An arginine on a strand gives this site its character: it sits among both acidic and basic neighbours, so a binder's charges matter here. Nearby, a helix and a loop offer greasier ground. The target is a dTTP/UTP pyrophosphatase from Bacteroidota, an enzyme that hydrolyses certain nucleoside triphosphates, and the binder is a nanobody.

Target sequence: MLENLEKYKIILASNSPRRKELLSGLGIKYEVKTLPGIEETYPDTLKAEEIPLYIACEKAAAYRNTMHPDELIITADTIVWLDGVVMGKPHNEDDARQMLWKLSGKTHQVITGVCLTTVGAQRSFSAVTEVTFAELSDEEIDYYIRVYKPMDKAGSYGIQEWIGFIGVRGISGSYFNVMGLPVQRLYTELKKL
Starting nanobody: QVQLVESGGGLVQAGGSLRLSCVVSGSFSSNYLMGWYRQAPGKQRELVAAIKSDGSTDYVDSVKGRFTISKDNAKKTVYLQMNSLKPEDTADYFCNLMQFTGDIPIVWGQGTQVTVSS

Folding the sequences together gives this model.
Amino acid sequence: MLENLEKYKIILASNSPRRKELLSGLGIKYEVKTLPGIEETYPDTLKAEEIPLYIACEKAAAYRNTMHPDELIITADTIVWLDGVVMGKPHNEDDARQMLWKLSGKTHQVITGVCLTTVGAQRSFSAVTEVTFAELSDEEIDYYIRVYKPMDKAGSYGIQEWIGFIGVRGISGSYFNVMGLPVQRLYTELKKL
Amino acid sequence: QVQLVESGGGLVQAGGSLRLSCVVSGSFSSNYLMGWYRQAPGKQRELVAAIKSDGSTDYVDSVKGRFTISKDNAKKTVYLQMNSLKPEDTADYFCNLMQFTGDIPIVWGQGTQVTVSS
Repeated sequence: MLENLEKYKIILASNSPRRKELLSGLGIKYEVKTLPGIEETYPDTLKAEEIPLYIACEKAAAYRNTMHPDELIITADTIVWLDGVVMGKPHNEDDARQMLWKLSGKTHQVITGVCLTTVGAQRSFSAVTEVTFAELSDEEIDYYIRVYKPMDKAGSYGIQEWIGFIGVRGISGSYFNVMGLPVQRLYTELKKL
Repeated sequence: QVQLVESGGGLVQAGGSLRLSCVVSGSFSSNYLMGWYRQAPGKQRELVAAIKSDGSTDYVDSVKGRFTISKDNAKKTVYLQMNSLKPEDTADYFCNLMQFTGDIPIVWGQGTQVTVSS
């Protein structure tokens, strides 16, 4: 499947283990390349899906300076969005605790922006999944942080981990998007190339 | 196709002013972000100022109070008024249009050079 991509050298511009796993699940060959020093800032006026779309496209712009004519570069950014606020990666364990405390008992959105870049064109899209948490006790939150150390994850959690087993009541949208890459939508967009 | 053409750059003494213009042609979404970016030699391109379709604006801290972004919808033009220019503002300035709906090719303009002499 995806034979239309045989003309491309596919590059995943992410070191995320979860995105590597997810992209591998499509059964395509790709390489990982990342550039150091890329800032992931965005204008304060952006909201919801605008934010990860902007960031994914800004990451892509950094790679255009060095990309080869046959490359297809995949950049992505995932945010946890609750009550008008981005829940990013925690700076420390106290930050992680506060994020999980805020997410507890609520429905939040996980939004990924994806940018597909060739030398001649760029295409972008976003995917949204709603995730509903049960109320989490302080003990459950402290245990999760201590044992799983979710410091590299937006919103301080991974749905595939223990907290997903005990704390996620339901989702609306792609499960894989919550893990960091909306691979069903990505597959659909890749077929169009 | 959306196309962007920048103008208004040049050489100016420190403390001076310049006004950059970015003219947009083609059809584009009613939900967008227009931005002015700059890139000094050997540096990464950085956002300087942005204006959303609803008129809201954002600025990098180093230019707040000195630069003003604005738009003229009738002319499809975005402006960057740069006052109190400093040598550190020397860079190539680029405009960009980012659309948040539909499949969007991202097209940058050719840029316009701003040089601020001491």

Numbering runs sequentially along each chain, so it may differ from standard antibody schemes. The arginine is R123. Around it lie the target's S124, E189, R185 and K192, while P43, T45, L46, E50 and Y54 form the greasier side. Every structure and every outcome here is computed; no laboratory measurement of affinity backs them. The starting nanobody is the first incumbent, and each design is built on the incumbent of the moment.

Q: Should D58Y, I104E and I106P together be considered a gain-of-binding variant? In CDR2, D58 packs on the target's P43 and D44 and hydrogen-bonds to D44's backbone, with the two acids close together. In CDR3, I104 makes only slight contact with Q122, R123 and S124, and I106 packs on C57 and Q122.

A: Yes, it is predicted to gain binding, and it becomes the incumbent. Y58 keeps P43, E104 forms a backbone hydrogen bond to S124, and P106 keeps C57. The binder's D103 gives up its salt bridge with R123. Removing an acid from beside D44 probably helps, but the three mutations arrive together and cannot be ranked.

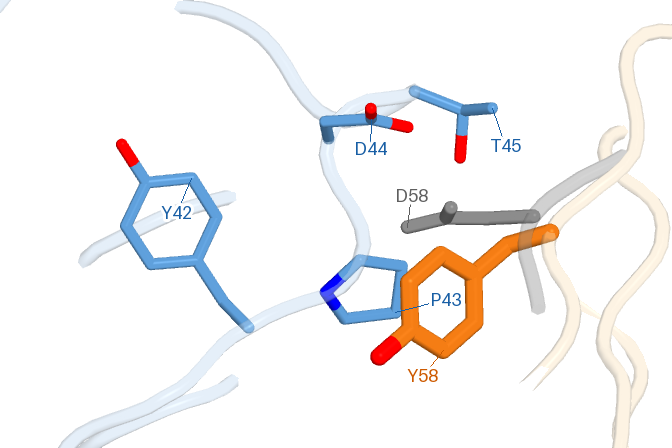
Close-up of D58Y, with the old side chain gray, the new one orange and the target's Y42, P43, D44 and T45 blue. In every panel, a dashed line is a polar contact in that particular model; the text goes by what most predictions agree on, which may be fewer bonds.

Q: I need a binder at least as good as the incumbent. Does the Y58T, F100Y, D103Q variant clear that bar? Y58 packs on the target's P43, F100 in CDR3 packs on L46 and E50, and D103 now forms a salt bridge with R185 while sitting near E189.

A: No, it is predicted to fall far short, and the incumbent stays. The model finds no pose it can trust, so there are no new contacts to read, and this design cannot say which mutation does the harm.

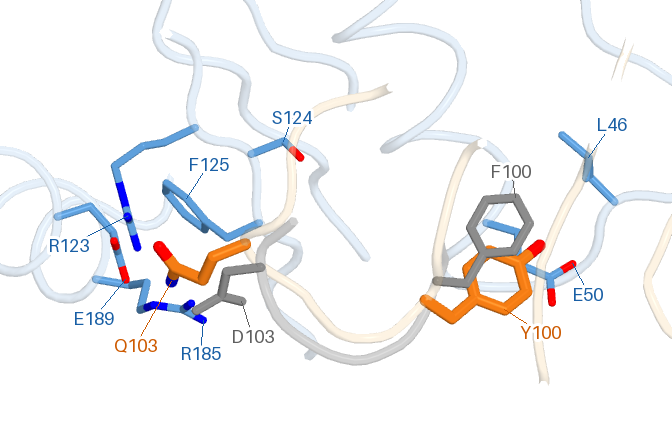
F100Y and D103Q laid onto the earlier design's pose, near the target's L46, E50, R123, R185 and E189.

Q: Suppose T57Y were introduced into the binder. What would happen to its binding? T57, in CDR2, only grazes the target's T45.

A: Probably little change at all, by prediction, so the incumbent stays. Y57 also only grazes T45, and a hydrogen bond from the binder's N31 to E50 disappears. The larger aromatic ring seems to find no extra surface to use.

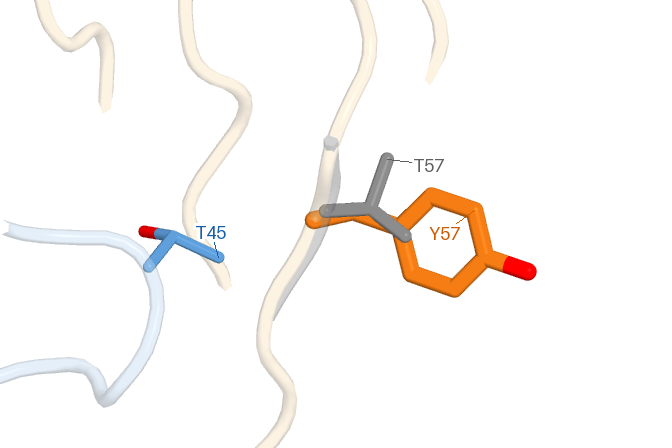
Close-up of T57Y beside the target's T45.

Q: Does P105G strengthen or weaken the complex with the target? P105, in CDR3, packs on the target's Q122.

A: The prediction is that it strengthens it, and G105 joins the incumbent. G105 now pairs backbone to backbone with Q122, and D103 does the same with S124 while its salt bridge moves from R185 to R123. The binder's K52 also hydrogen-bonds to T45's backbone, though N31 loses E50. With no side chain in the way, the loop can probably lie closer to the strand.

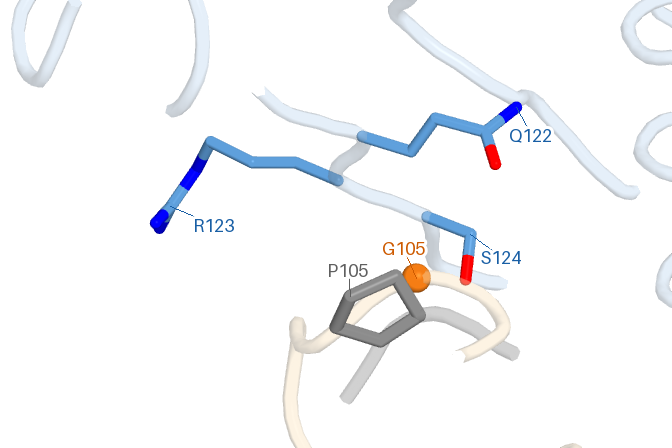
Close-up of P105G with the target's Q122, R123 and S124.

Q: Categorise L33W: affinity-enhancing, affinity-reducing or affinity-neutral. L33, in CDR1, packs on the target's L46 and Y54.

A: Affinity-reducing, and strongly so, by prediction; the incumbent stays. No reliable pose emerges for W33. Tryptophan is much larger than leucine, and is probably too bulky for this spot.

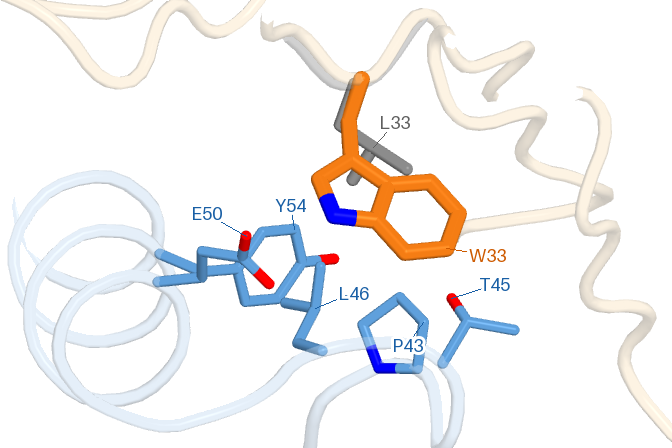
L33W laid onto the earlier design's pose, near the target's P43, L46, E50 and Y54.

Q: Should G105Y be considered a gain-of-binding variant? G105 touches the target's Q122 through a backbone-to-backbone hydrogen bond.

A: No, it is predicted to lose a great deal of binding, and the incumbent stays. Y105 packs on Q122 but the backbone hydrogen bond is gone, and K52 no longer packs on L46. The bulky side chain probably holds the loop away from the strand.

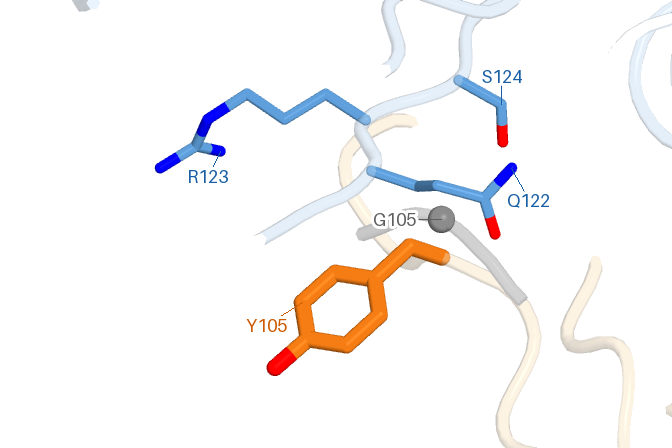
Close-up of G105Y with the target's Q122, R123 and S124.

Q: I need a binder at least as good as the incumbent. Does the Y58S, M98I variant clear that bar? Y58 packs on the target's P43, and M98, in CDR3, packs on Y54 and C57.

A: Yes, it is predicted to surpass it, and both mutations are carried forward. S58 still packs on P43, I98 keeps Y54 but drops C57, and D103 now also packs on E189. These modest shifts do not really explain the gain, nor do they show which mutation matters more.

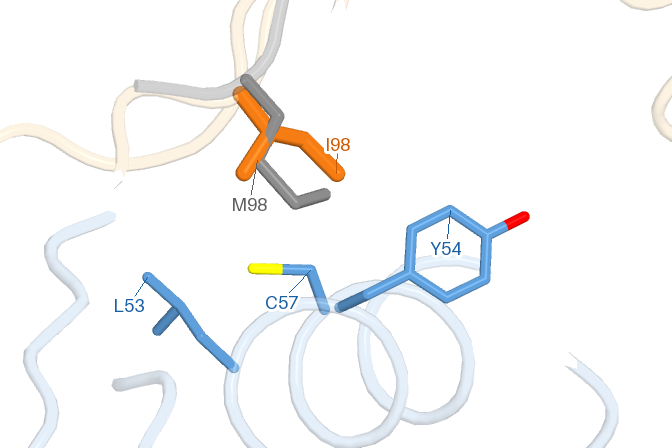
Close-up of M98I with the target's L53, Y54 and C57.

Q: Suppose G102K, D103P and G105E were introduced into the binder. What would happen to its binding? G102 lies lightly against the target's S124, F125 and R185. D103 forms salt bridges with R123 and K192, packs on R123 and E189, and pairs with S124 through its backbone. G105 pairs likewise with Q122.

A: It would probably weaken severely, on the computed ranking, and the incumbent stays. The pose is too uncertain to give contacts. One possible factor is the positive charge of K102 arriving near R185, but the three mutations cannot be separated.

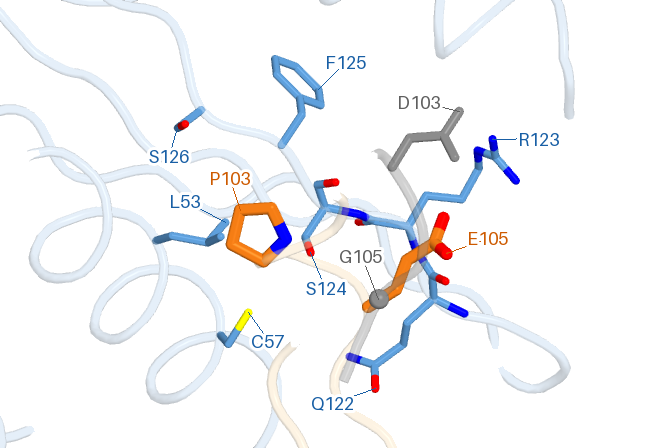
D103P and G105E laid onto the earlier design's pose, near the target's Q122, R123 and S124.

Q: Does S56N with I98P strengthen or weaken the complex with the target? S56, in CDR2, packs on the target's T45, and I98 packs on Y54.

A: It is predicted to weaken it greatly, so the incumbent stays. The model offers no dependable placement. Proline's smaller side chain may give Y54 less to pack against, though S56N could share the blame.

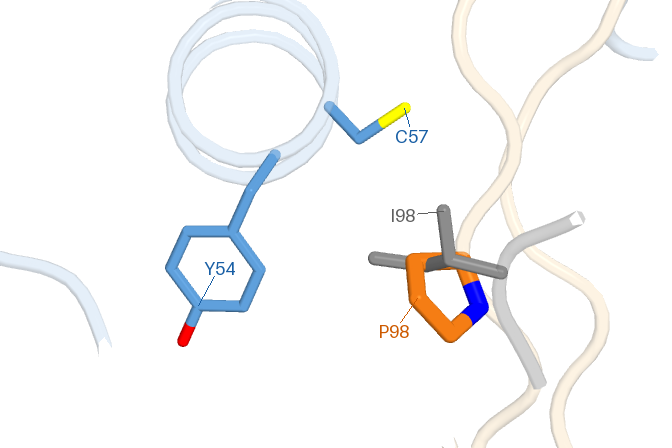
I98P laid onto the earlier design's pose, near the target's Y54 and C57.

Q: Categorise S58G, F100L and D103Y taken together: affinity-enhancing, affinity-reducing or affinity-neutral. S58 packs on the target's P43, F100 on L46 and E50, and D103 holds its salt bridges with R123 and K192 and its backbone pairing with S124.

A: Affinity-reducing by a wide margin, according to the prediction; the incumbent stays. G58 merely brushes D44 and T45, L100 keeps E50 but loses L46, and Y103 keeps R123 and the S124 pairing without the salt bridges. Leucine's smaller, non-aromatic side chain may fill the space by L46 less well, but the loss belongs to the trio.

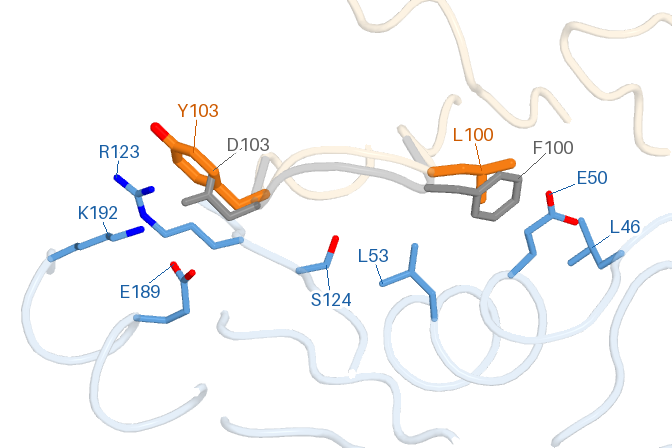
Close-up of F100L and D103Y with the target's L46, E50, R123, S124, E189 and K192.

Q: Should S58T with D103G be considered a gain-of-binding variant? S58 packs on the target's P43, while D103 carries the salt bridges with R123 and K192, sits near E189 and pairs with S124 through its backbone.

A: No, binding is predicted to be neutral, and the incumbent stays. T58 keeps P43 and adds hydrogen bonds to D44 and T45. G103 loses the salt bridges but keeps the backbone pairing with S124. The new hydrogen bonds may offset the lost charge contacts.

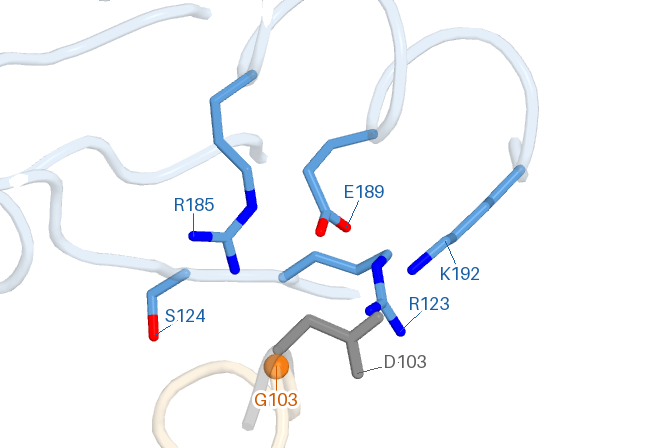
Close-up of D103G with the target's R123, S124, R185, E189 and K192.

Q: I need a binder at least as good as the incumbent. Does the L33I, S56E, D103L variant clear that bar? L33 packs on the target's L46 and Y54, S56 on T45, and D103 makes its salt bridges with R123 and K192.

A: No, the prediction puts it far short, and the incumbent stays. I33 packs on P43 and L46 but loses Y54, and E56 keeps T45. L103 still packs on R123 and E189 and keeps the S124 pairing. A greasy side chain among charged residues is a likely handicap, though not the only suspect.

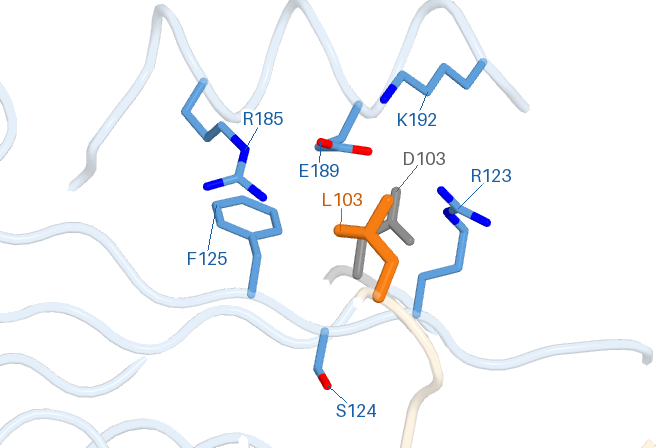
Close-up of D103L with the target's R123, S124, E189 and K192.

Q: Suppose L33S and E104Y were introduced into the binder. What would happen to its binding? L33 packs on the target's L46 and Y54, and E104 hydrogen-bonds to S124 through its own backbone.

A: It would probably weaken sharply, the model predicts, and the incumbent stays. No credible pose is available. Serine is small and polar where leucine met L46 and Y54, which may be part of the problem; E104Y is untested alone.

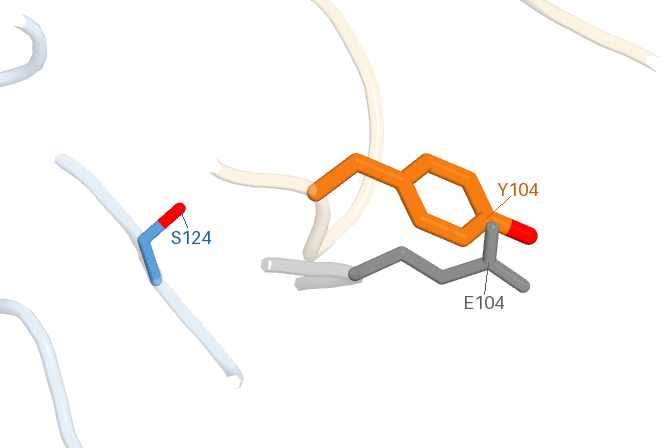
Close-up of E104Y beside the target's S124.

Q: Does the trio L33T, S56D and P106E strengthen or weaken the complex with the target? L33 packs on the target's L46 and Y54, S56 on T45, and P106 on C57 and Q122.

A: It weakens it badly, by prediction, and the incumbent stays. The modelled pose is not firm enough to interpret. Putting a charged side chain where nonpolar P106 met C57 may contribute, but the trio shares the loss.

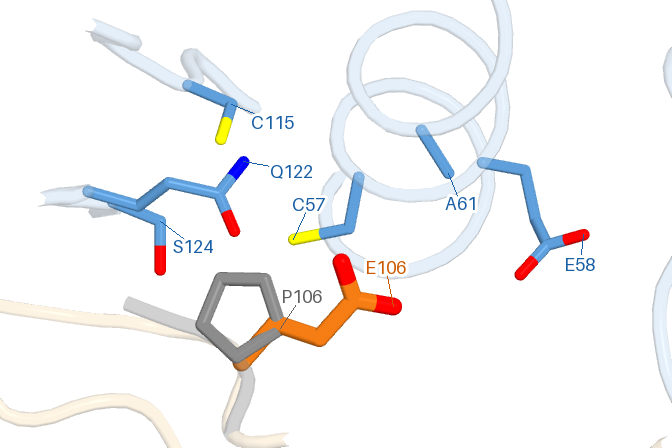
P106E laid onto the earlier design's pose, near the target's C57, E58, A61 and Q122.

Q: Categorise F100Y on its own: affinity-enhancing, affinity-reducing or affinity-neutral. F100 packs on the target's L46 and E50.

A: Affinity-reducing, and heavily, by prediction; the incumbent stays. Again the pose cannot be trusted. The only chemical difference is an added hydroxyl, so this spot probably resists the extra polarity or size.

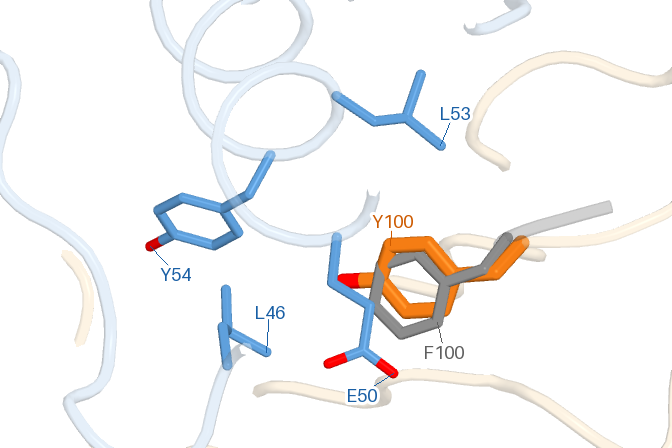
Close-up of F100Y with the target's L46, E50, L53 and Y54.

Q: Should G102R, D103G and G105L together be considered a gain-of-binding variant? G102 lies lightly against the target's S124, F125 and R185, D103 has its salt bridges and its S124 pairing, and G105 pairs with Q122 through its backbone.

A: No, it is predicted to lose binding heavily, and the incumbent stays. R102 and G103 make only slight contact, and L105 packs on Q122. The backbone pairings with both S124 and Q122 are gone, which probably matters, though no single mutation can be blamed.

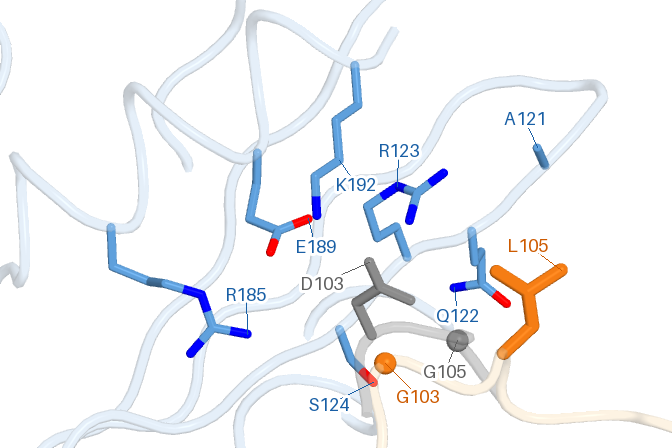
Close-up of D103G and G105L with the target's Q122, R123, S124, E189 and K192.

The last incumbent is therefore the best design overall, predicted to rank far better than the starting nanobody. It carries D58S, M98I, I104E, P105G and I106P.

Final nanobody: QVQLVESGGGLVQAGGSLRLSCVVSGSFSSNYLMGWYRQAPGKQRELVAAIKSDGSTSYVDSVKGRFTISKDNAKKTVYLQMNSLKPEDTADYFCNLIQFTGDEGPVWGQGTQVTVSS

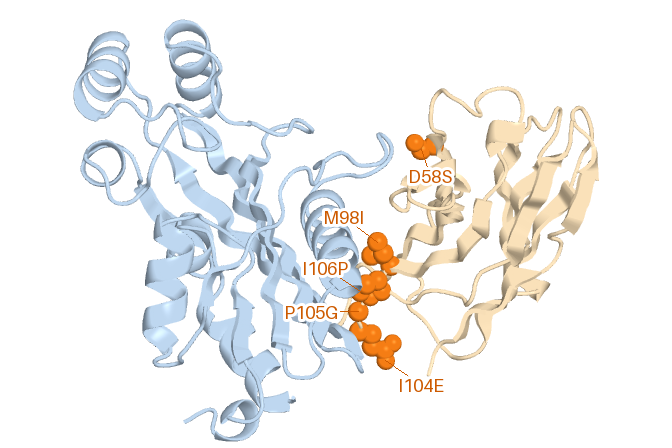
The whole final complex, target pale blue and binder pale orange, with the side chains that differ from the start as orange spheres.

Q: What does this target want from a binder?

A: The predictions favor a greasy, medium-sized side chain at 33, facing L46 and Y54: tryptophan alone fails, and isoleucine, serine and threonine all appear in losing groups. They favor phenylalanine at 100, where even one added hydroxyl is costly. At 105 they favor glycine, which beats proline and tyrosine in single swaps and lets the backbone pair with Q122.

Position 103 is subtler. Aspartate suits R123 and K192, yet glycine holds level alongside S58T, so the backbone pairing with S124 may count for as much as the charge. At 58, small uncharged serine or threonine beside P43 looks safe, and an acid near D44 looks unwise. Isoleucine at 98, glutamate at 104 and proline at 106 belong to winning groups, but their separate worth is unknown. Serine at 56 is best left alone for now, since its replacements appear only in losing groups, while 57 seems tolerant. K52, which forms a salt bridge with E50, and Y37, which hydrogen-bonds to Y54 and E58, are never varied; keeping them is simply prudent. Above all, avoid bulk at 33 and 105 and added polarity at 100.